# Editing a helical minibinder against a STAS/SEC14 domain protein

The target, a STAS/SEC14 domain-containing protein from Burkholderiales: MSLSNETLFKPHGYFSVRVEGQILLTEVTGPWNLELVEYWATQTRELAQNFRKDHPYVAVTVIRGSMLCPPDALERVAQGVAYARQNLACVGHCIVVAPDVDGREIVRNAYQRIGLGLFFADLEQALHWASQCLSKFRSDGDQTSDRVCKEVCGSEAAD

The starting binder, 63 residues long: MSRSAARAELRRLMRKLLREYRRARGDPSEQYTWGEFIKFVIELYRENGFDVRELFEIIARNL

The site had two neighbouring parts. The binder's first helix lay against target Asp102 and Ile106. Its second helix ran from target Phe9 and His12, across loops bearing Pro31 to Asn33 and Leu68 to Pro70, and on to Pro71, Ile106 and Val107. All structures and effects on binding came from a predictive model's assessment of the interface, and none were measured.

## Design 1: Arg12 to Lys, Phe40 to Pro, Leu44 to Tyr

Binder Arg12 had formed a salt bridge with target Asp102, Phe40 had rested against target Leu68, Cys69, Pro71 and Val107, and Leu44 against Ile106. The modelled interface deteriorated sharply, and no reliable pose emerged. Proline disrupts helical hydrogen bonding, making it a likely but unproven cause.

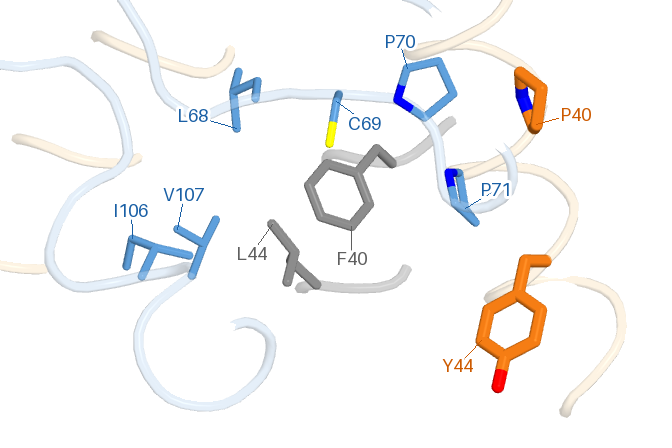
Phe40 to Pro and Leu44 to Tyr, overlaid on the earlier pose near Leu68, Pro71 and Ile106, with old side chains gray, new ones orange and target residues blue. Each close-up shows one of several predicted models, with close polar atoms joined by dashes; a bond that most other predictions lack is treated as absent in the text.

## Design 2: Glu30 to Arg, Leu44 to Ile

Binder Glu30 had hydrogen-bonded to target His12, while Leu44 met target Ile106. These edits made the modelled interface worse. Arg30 found no stable partner, though Ile44 still reached Ile106. The lost bond may have mattered, as may isoleucine's branching near the backbone, which suits helices less well.

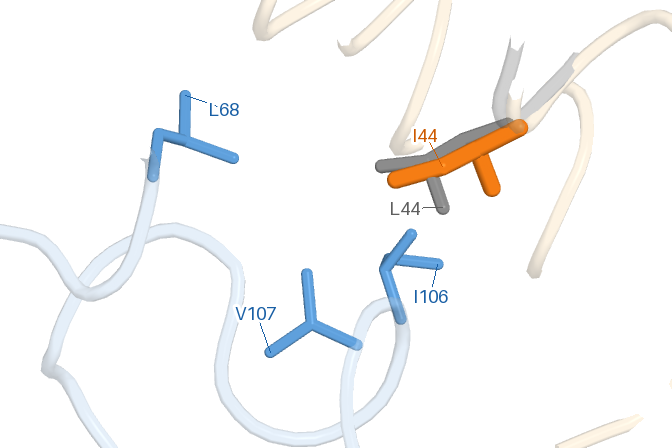
Leu44 to Ile beside target Leu68, Ile106 and Val107.

## Design 3: Asn48 to Tyr

Binder Asn48, on the second helix, had no lasting contact with the target. The modelled interface improved, and this became the best design so far. Tyr48 lay against target Ile106, its longer aromatic side chain probably covering hydrophobic surface beyond asparagine's reach.

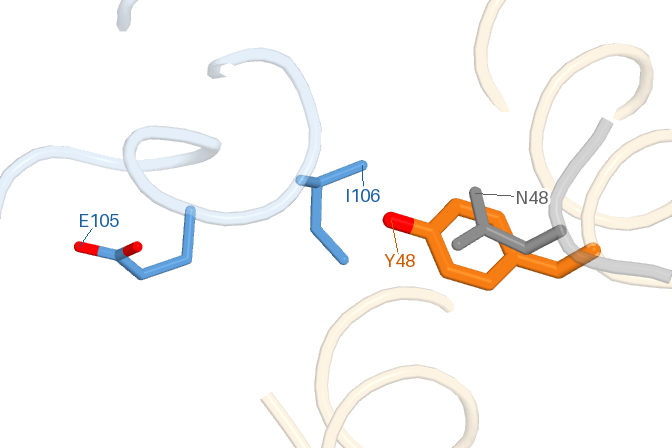
Asn48 to Tyr beside target Glu105 and Ile106.

## Design 4: Leu13 to Gln, Tyr32 to Glu, Val41 to Ile

Binder Leu13 had contacted target Asp102, Tyr32 had leaned on Phe9, and Val41 had grazed Leu68. The result was a far poorer modelled interface, without a trustworthy pose. Putting polar groups in place of two packing residues may have been costly, but the edits could not be separated.

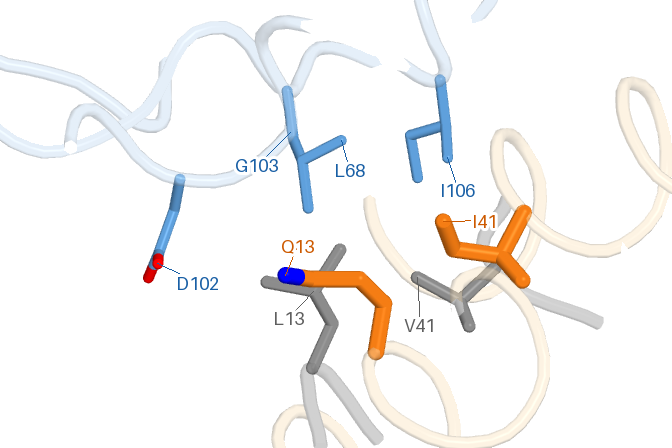
Leu13 to Gln and Val41 to Ile near target Leu68, Asp102 and Ile106.

## Design 5: Ser29 to Asp, Phe37 to Leu, Glu43 to Asp

Binder Phe37 had nestled among target His12, Pro31, Trp32, Cys69 and Pro70. Ser29 had brushed target Leu8 to Lys10, and Glu43 had skimmed Pro71. The modelled interface held about level, and the edits were not kept.

Leu37 exchanged His12 and Trp32 for Leu68, Asp29 settled against Phe9 and Lys10, and Asp43 lost contact. Binder Thr33 gained a hydrogen bond to target Asn33. A smaller hydrophobic residue seemed acceptable at 37, at least in this company.

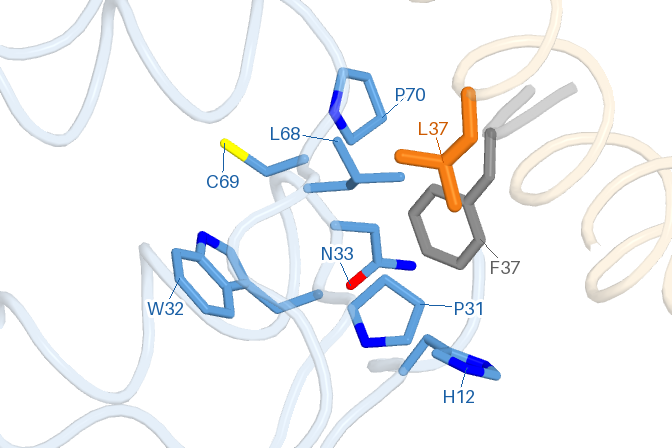
Phe37 to Leu among target His12, Pro31, Leu68 and Pro70.

## Design 6: Leu17 to Val, Ser29 to Ile, Tyr32 to Phe

Binder Leu17 had met target Leu68, while Ser29 and Tyr32 sat by Phe9. The modelled interface deteriorated badly, leaving the binder's placement uncertain. No contacts were available to explain it, although valine's shorter reach could have weakened the packing at 17.

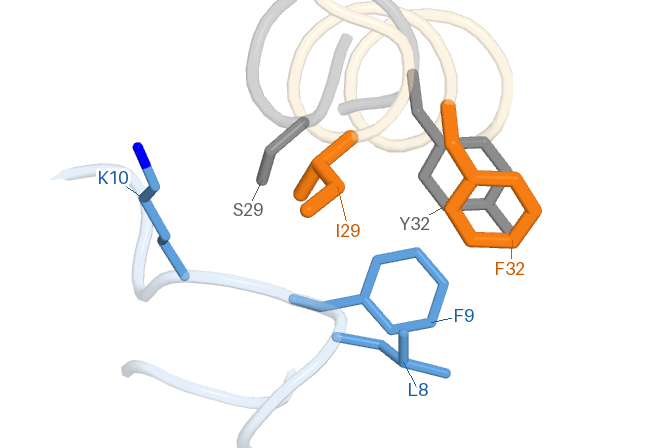
Ser29 to Ile and Tyr32 to Phe beside target Leu8, Phe9 and Lys10.

## Design 7: Leu13 to Arg, Leu17 to Ile, Phe37 to Trp

Binder Leu13 and Leu17 had touched target Asp102 and Leu68 respectively, and Phe37 had occupied the pocket between target Pro31 and Pro70. A large deterioration followed, with no dependable model of the complex. Tryptophan may have been too bulky, but both leucines had also been replaced in earlier designs that lost their pose.

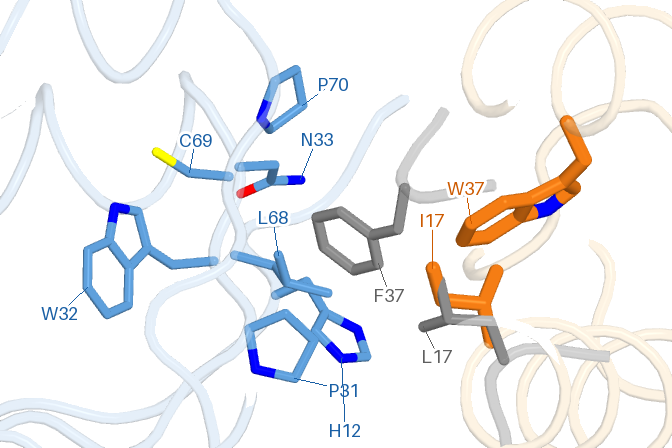
Phe37 to Trp and Leu17 to Ile, overlaid on the earlier pose near target His12, Pro31, Leu68 and Pro70.

## Design 8: Thr33 to Ile, Leu44 to Ile

Binder Thr33 had rested on target His12, and Leu44 on Ile106. The modelled interface deteriorated. Both contacts survived and Ile33 added Phe9, while binder Met1 lost touch with Ile106. Sharing Ile44 with Design 2 cast suspicion on that edit, without isolating it.

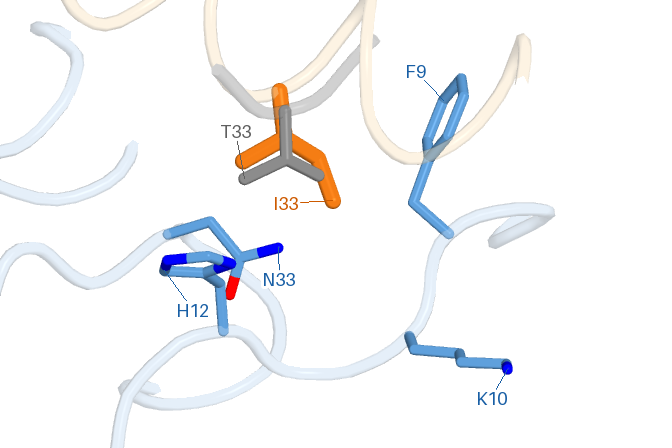
Thr33 to Ile near target Phe9, His12 and Asn33.

## Design 9: Tyr32 to Lys, Phe37 to Tyr, Phe40 to Tyr

Binder Tyr32 had contacted target Phe9, Phe37 had filled the Pro31 pocket, and Phe40 had spanned Leu68, Cys69, Pro71 and Val107. Together the edits improved the modelled interface, and they joined Tyr48 in the best design so far.

Tyr37 kept most of the ring's packing and hydrogen-bonded to target His12 and the backbone of Pro31, Trp32 and Asn33. Tyr40 covered Cys69 to Pro71, Lys32 only grazed Phe9, and binder Leu17 left Leu68. A hydroxyl meeting the pocket's polar rim was a plausible source of the gain, though it was not tested alone.

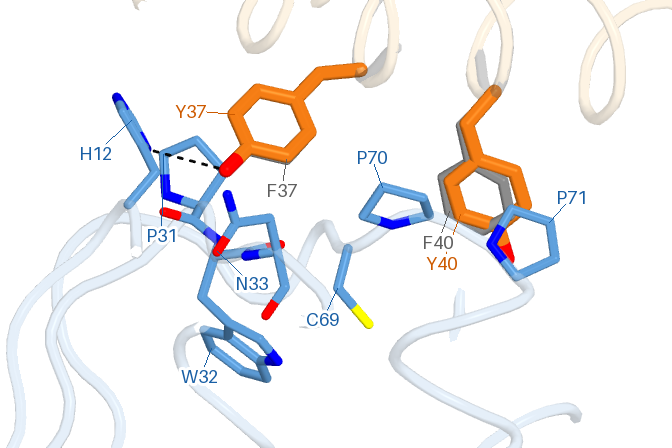
Phe37 to Tyr and Phe40 to Tyr against target His12, Pro31 to Asn33 and Cys69 to Pro71.

## Design 10: Thr33 to Ser

Binder Thr33 had lain against target His12. Removing its methyl group left the modelled interface essentially unchanged, and threonine stayed. Ser33 still met His12, suggesting the methyl was dispensable. Binder Glu36 gained target Phe9 and Pro70, while Tyr37 lost its bond to Trp32 and Tyr40 left Pro70.

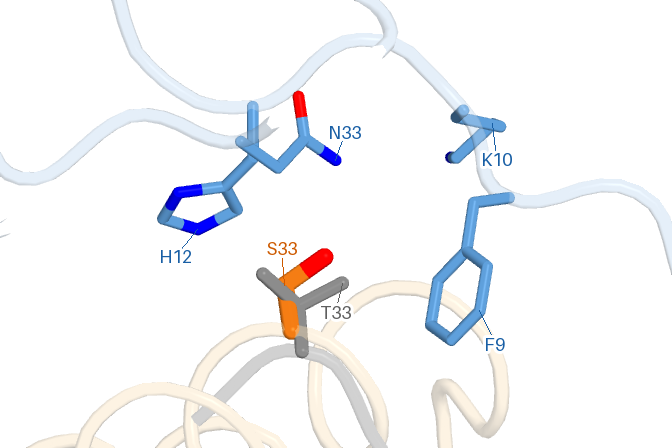
Thr33 to Ser near target Phe9, His12 and Asn33.

## Design 11: Lys32 to Arg, Tyr37 to Val

Binder Lys32 had just reached target Phe9, while Tyr37 held its hydrogen-bond network. The modelled interface came out much the same, so neither edit was adopted.

Val37 gave up those bonds and sat against target Leu68 to Pro70. Arg32 and binder Ser29 pressed on Phe9, and Ser29 bonded to the Lys10 backbone. These gains may have compensated for the losses, which included Tyr48's hydrogen bond to the Ile106 backbone. Tyrosine was evidently not essential at 37.

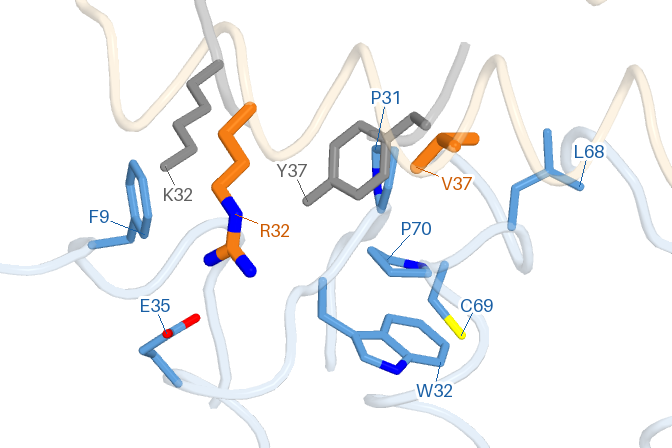
Tyr37 to Val and Lys32 to Arg near target Phe9, Pro31 and Leu68 to Pro70.

## Design 12: Leu10 to Ile, Arg12 to Lys, Leu44 to Trp

Binder Leu10 and Leu44 had flanked target Ile106, and Arg12 had paired with Asp102. The modelled interface deteriorated severely. Ile10 kept Ile106 and Trp44 extended to Leu68 and Val107, but Lys12 made no lasting contact. Tyr37 and Tyr48 lost their bonds to the Asn33 and Ile106 backbones, so the large indole may have displaced its neighbours.

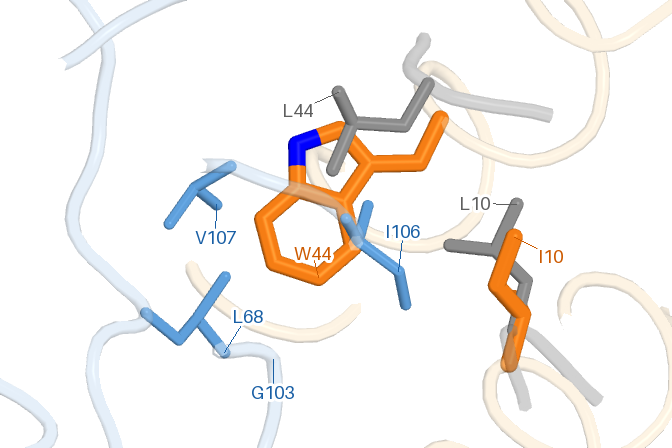
Leu44 to Trp and Leu10 to Ile around target Leu68, Ile106 and Val107.

## Design 13: Tyr37 to Glu, Tyr48 to Phe

Binder Tyr37 had bonded to the pocket's rim, and Tyr48 had both covered target Ile106 and bonded to its backbone. This pair left the modelled interface much worse. Phe48 kept only the packing. Glu37 bonded to the Cys69 backbone amid Pro31, Leu68 and Pro70, where burying a charge was probably unfavorable.

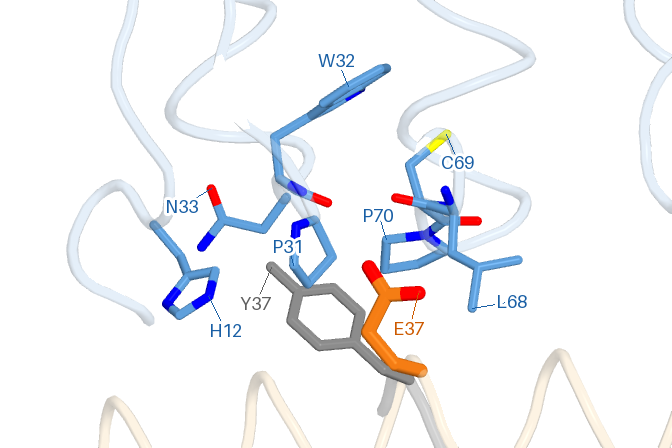
Tyr37 to Glu among target Pro31 and Leu68 to Pro70.

## Design 14: Arg12 to His, Ser29 to Val, Tyr37 to Asn

Binder Arg12 had paired with target Asp102, Ser29 had brushed Lys10, and Tyr37 had filled the pocket. A steep decline in the modelled interface resulted. Val29 gained packing on Phe9 and Lys10, but binder His12 lost contact and Asn37 only skimmed the pocket's walls. As leucine and valine had been tolerated at 37, polarity seemed a likelier problem there than small size.

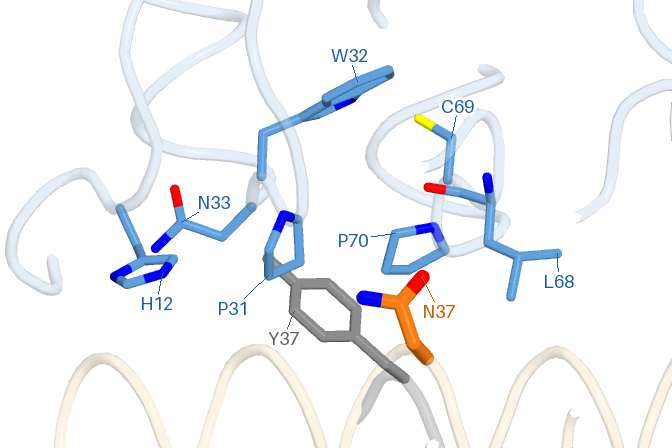
Tyr37 to Asn near target His12, Pro31, Trp32 and Pro70.

## Design 15: Glu9 to Met

Binder Glu9 had touched target Ile106, with its negative charge close to that of Asp102. On this edit alone, the modelled interface deteriorated greatly. Met9 kept Ile106, but binder Arg12 lost its salt bridge and Tyr48 its packing on Ile106, while Leu13 and Leu17 gained Leu68. Glutamate may have helped position the helices despite the apparent repulsion.

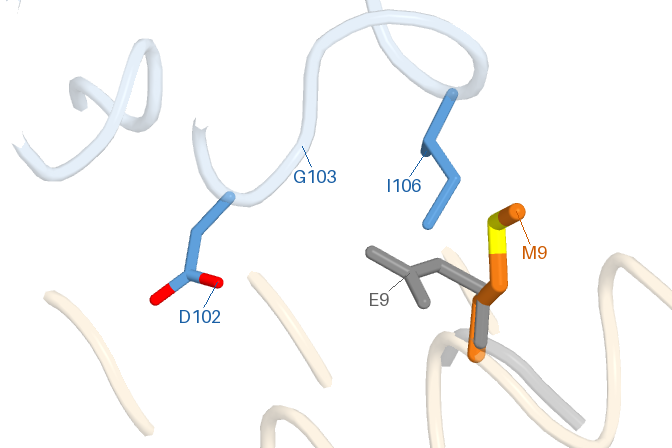
Glu9 to Met beside target Asp102, Gly103 and Ile106.

## Design 16: Ala8 to Arg, Tyr40 to Thr

Binder Ala8 had no steady target partner, while Tyr40 had covered target Cys69 to Pro71. The modelled interface improved, and both edits entered the best design so far. Arg8 also lacked a partner and Thr40 touched only Pro70, so the contacts did not explain the gain.

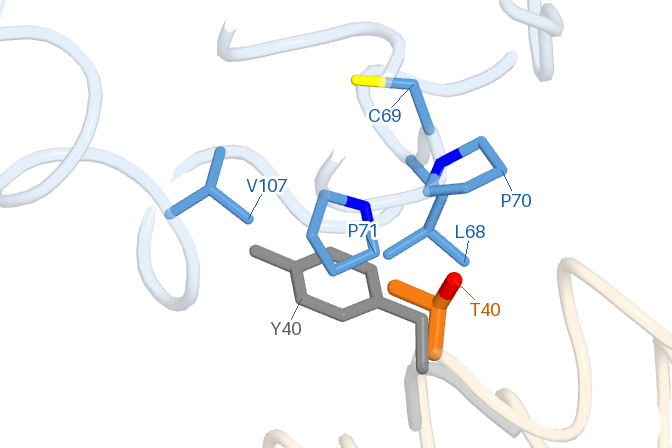
Tyr40 to Thr beside target Cys69, Pro70 and Pro71.

## Design 17: Arg12 to Tyr

Binder Arg12 had maintained its salt bridge with target Asp102. Replacing it made no appreciable difference to the modelled interface, and arginine was retained. Tyr12 barely reached Asp102, suggesting that loss of this bridge alone did not account for the declines in Designs 12, 14 and 15.

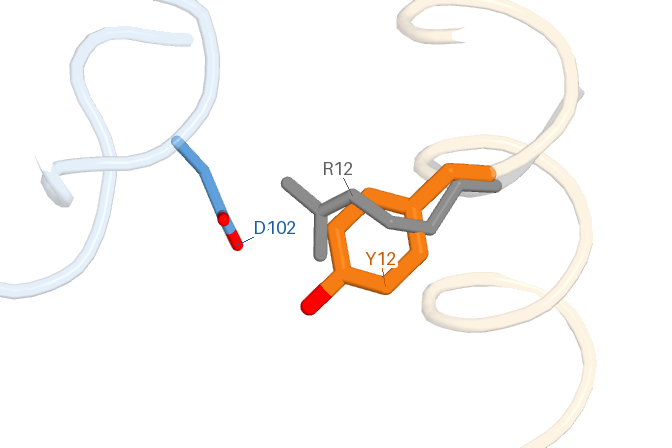
Arg12 to Tyr beside target Asp102.

## The resulting binder

Design 16 was the overall best, with a confidently predicted interface far better than the starting one. It carried Arg8, Lys32, Tyr37, Thr40 and Tyr48.

Its sequence: MSRSAARRELRRLMRKLLREYRRARGDPSEQKTWGEYIKTVIELYREYGFDVRELFEIIARNL

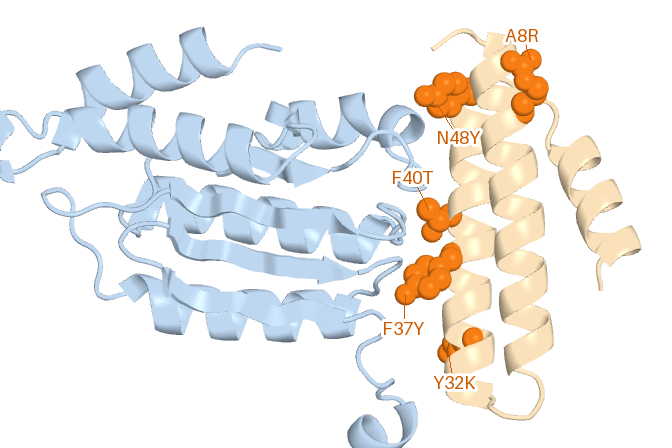
The final complex, with the target pale blue, the binder pale orange and side chains that differ from the start as orange spheres.

## What this target wants from a binder

The predictions favored hydrophobic cover around target Ile106, supplied by binder Leu10, Leu44 and Tyr48. Tyr48 was the only gain traced to a single edit. Every design replacing Leu44, whether with isoleucine, tyrosine or tryptophan, fared worse, though always alongside other edits.

In the pocket between target Pro31 and Pro70, they favored a ring or aliphatic side chain at binder position 37. Tyrosine added hydrogen bonds, and leucine and valine were tolerated, whereas designs with glutamate, asparagine or tryptophan did poorly. Binder Glu30, Thr33 and Trp34 surrounded target His12, with serine an acceptable substitute at 33. Lysine or arginine served at 32, beside target Phe9, and position 40 needed no ring.

Near target Asp102, the predictions favored keeping binder Glu9, while the Arg12 salt bridge was dispensable, with Lys16 also paired to that aspartate in the best design. On less direct evidence, they argued against replacing Leu13 or Leu17, or putting proline within the second helix.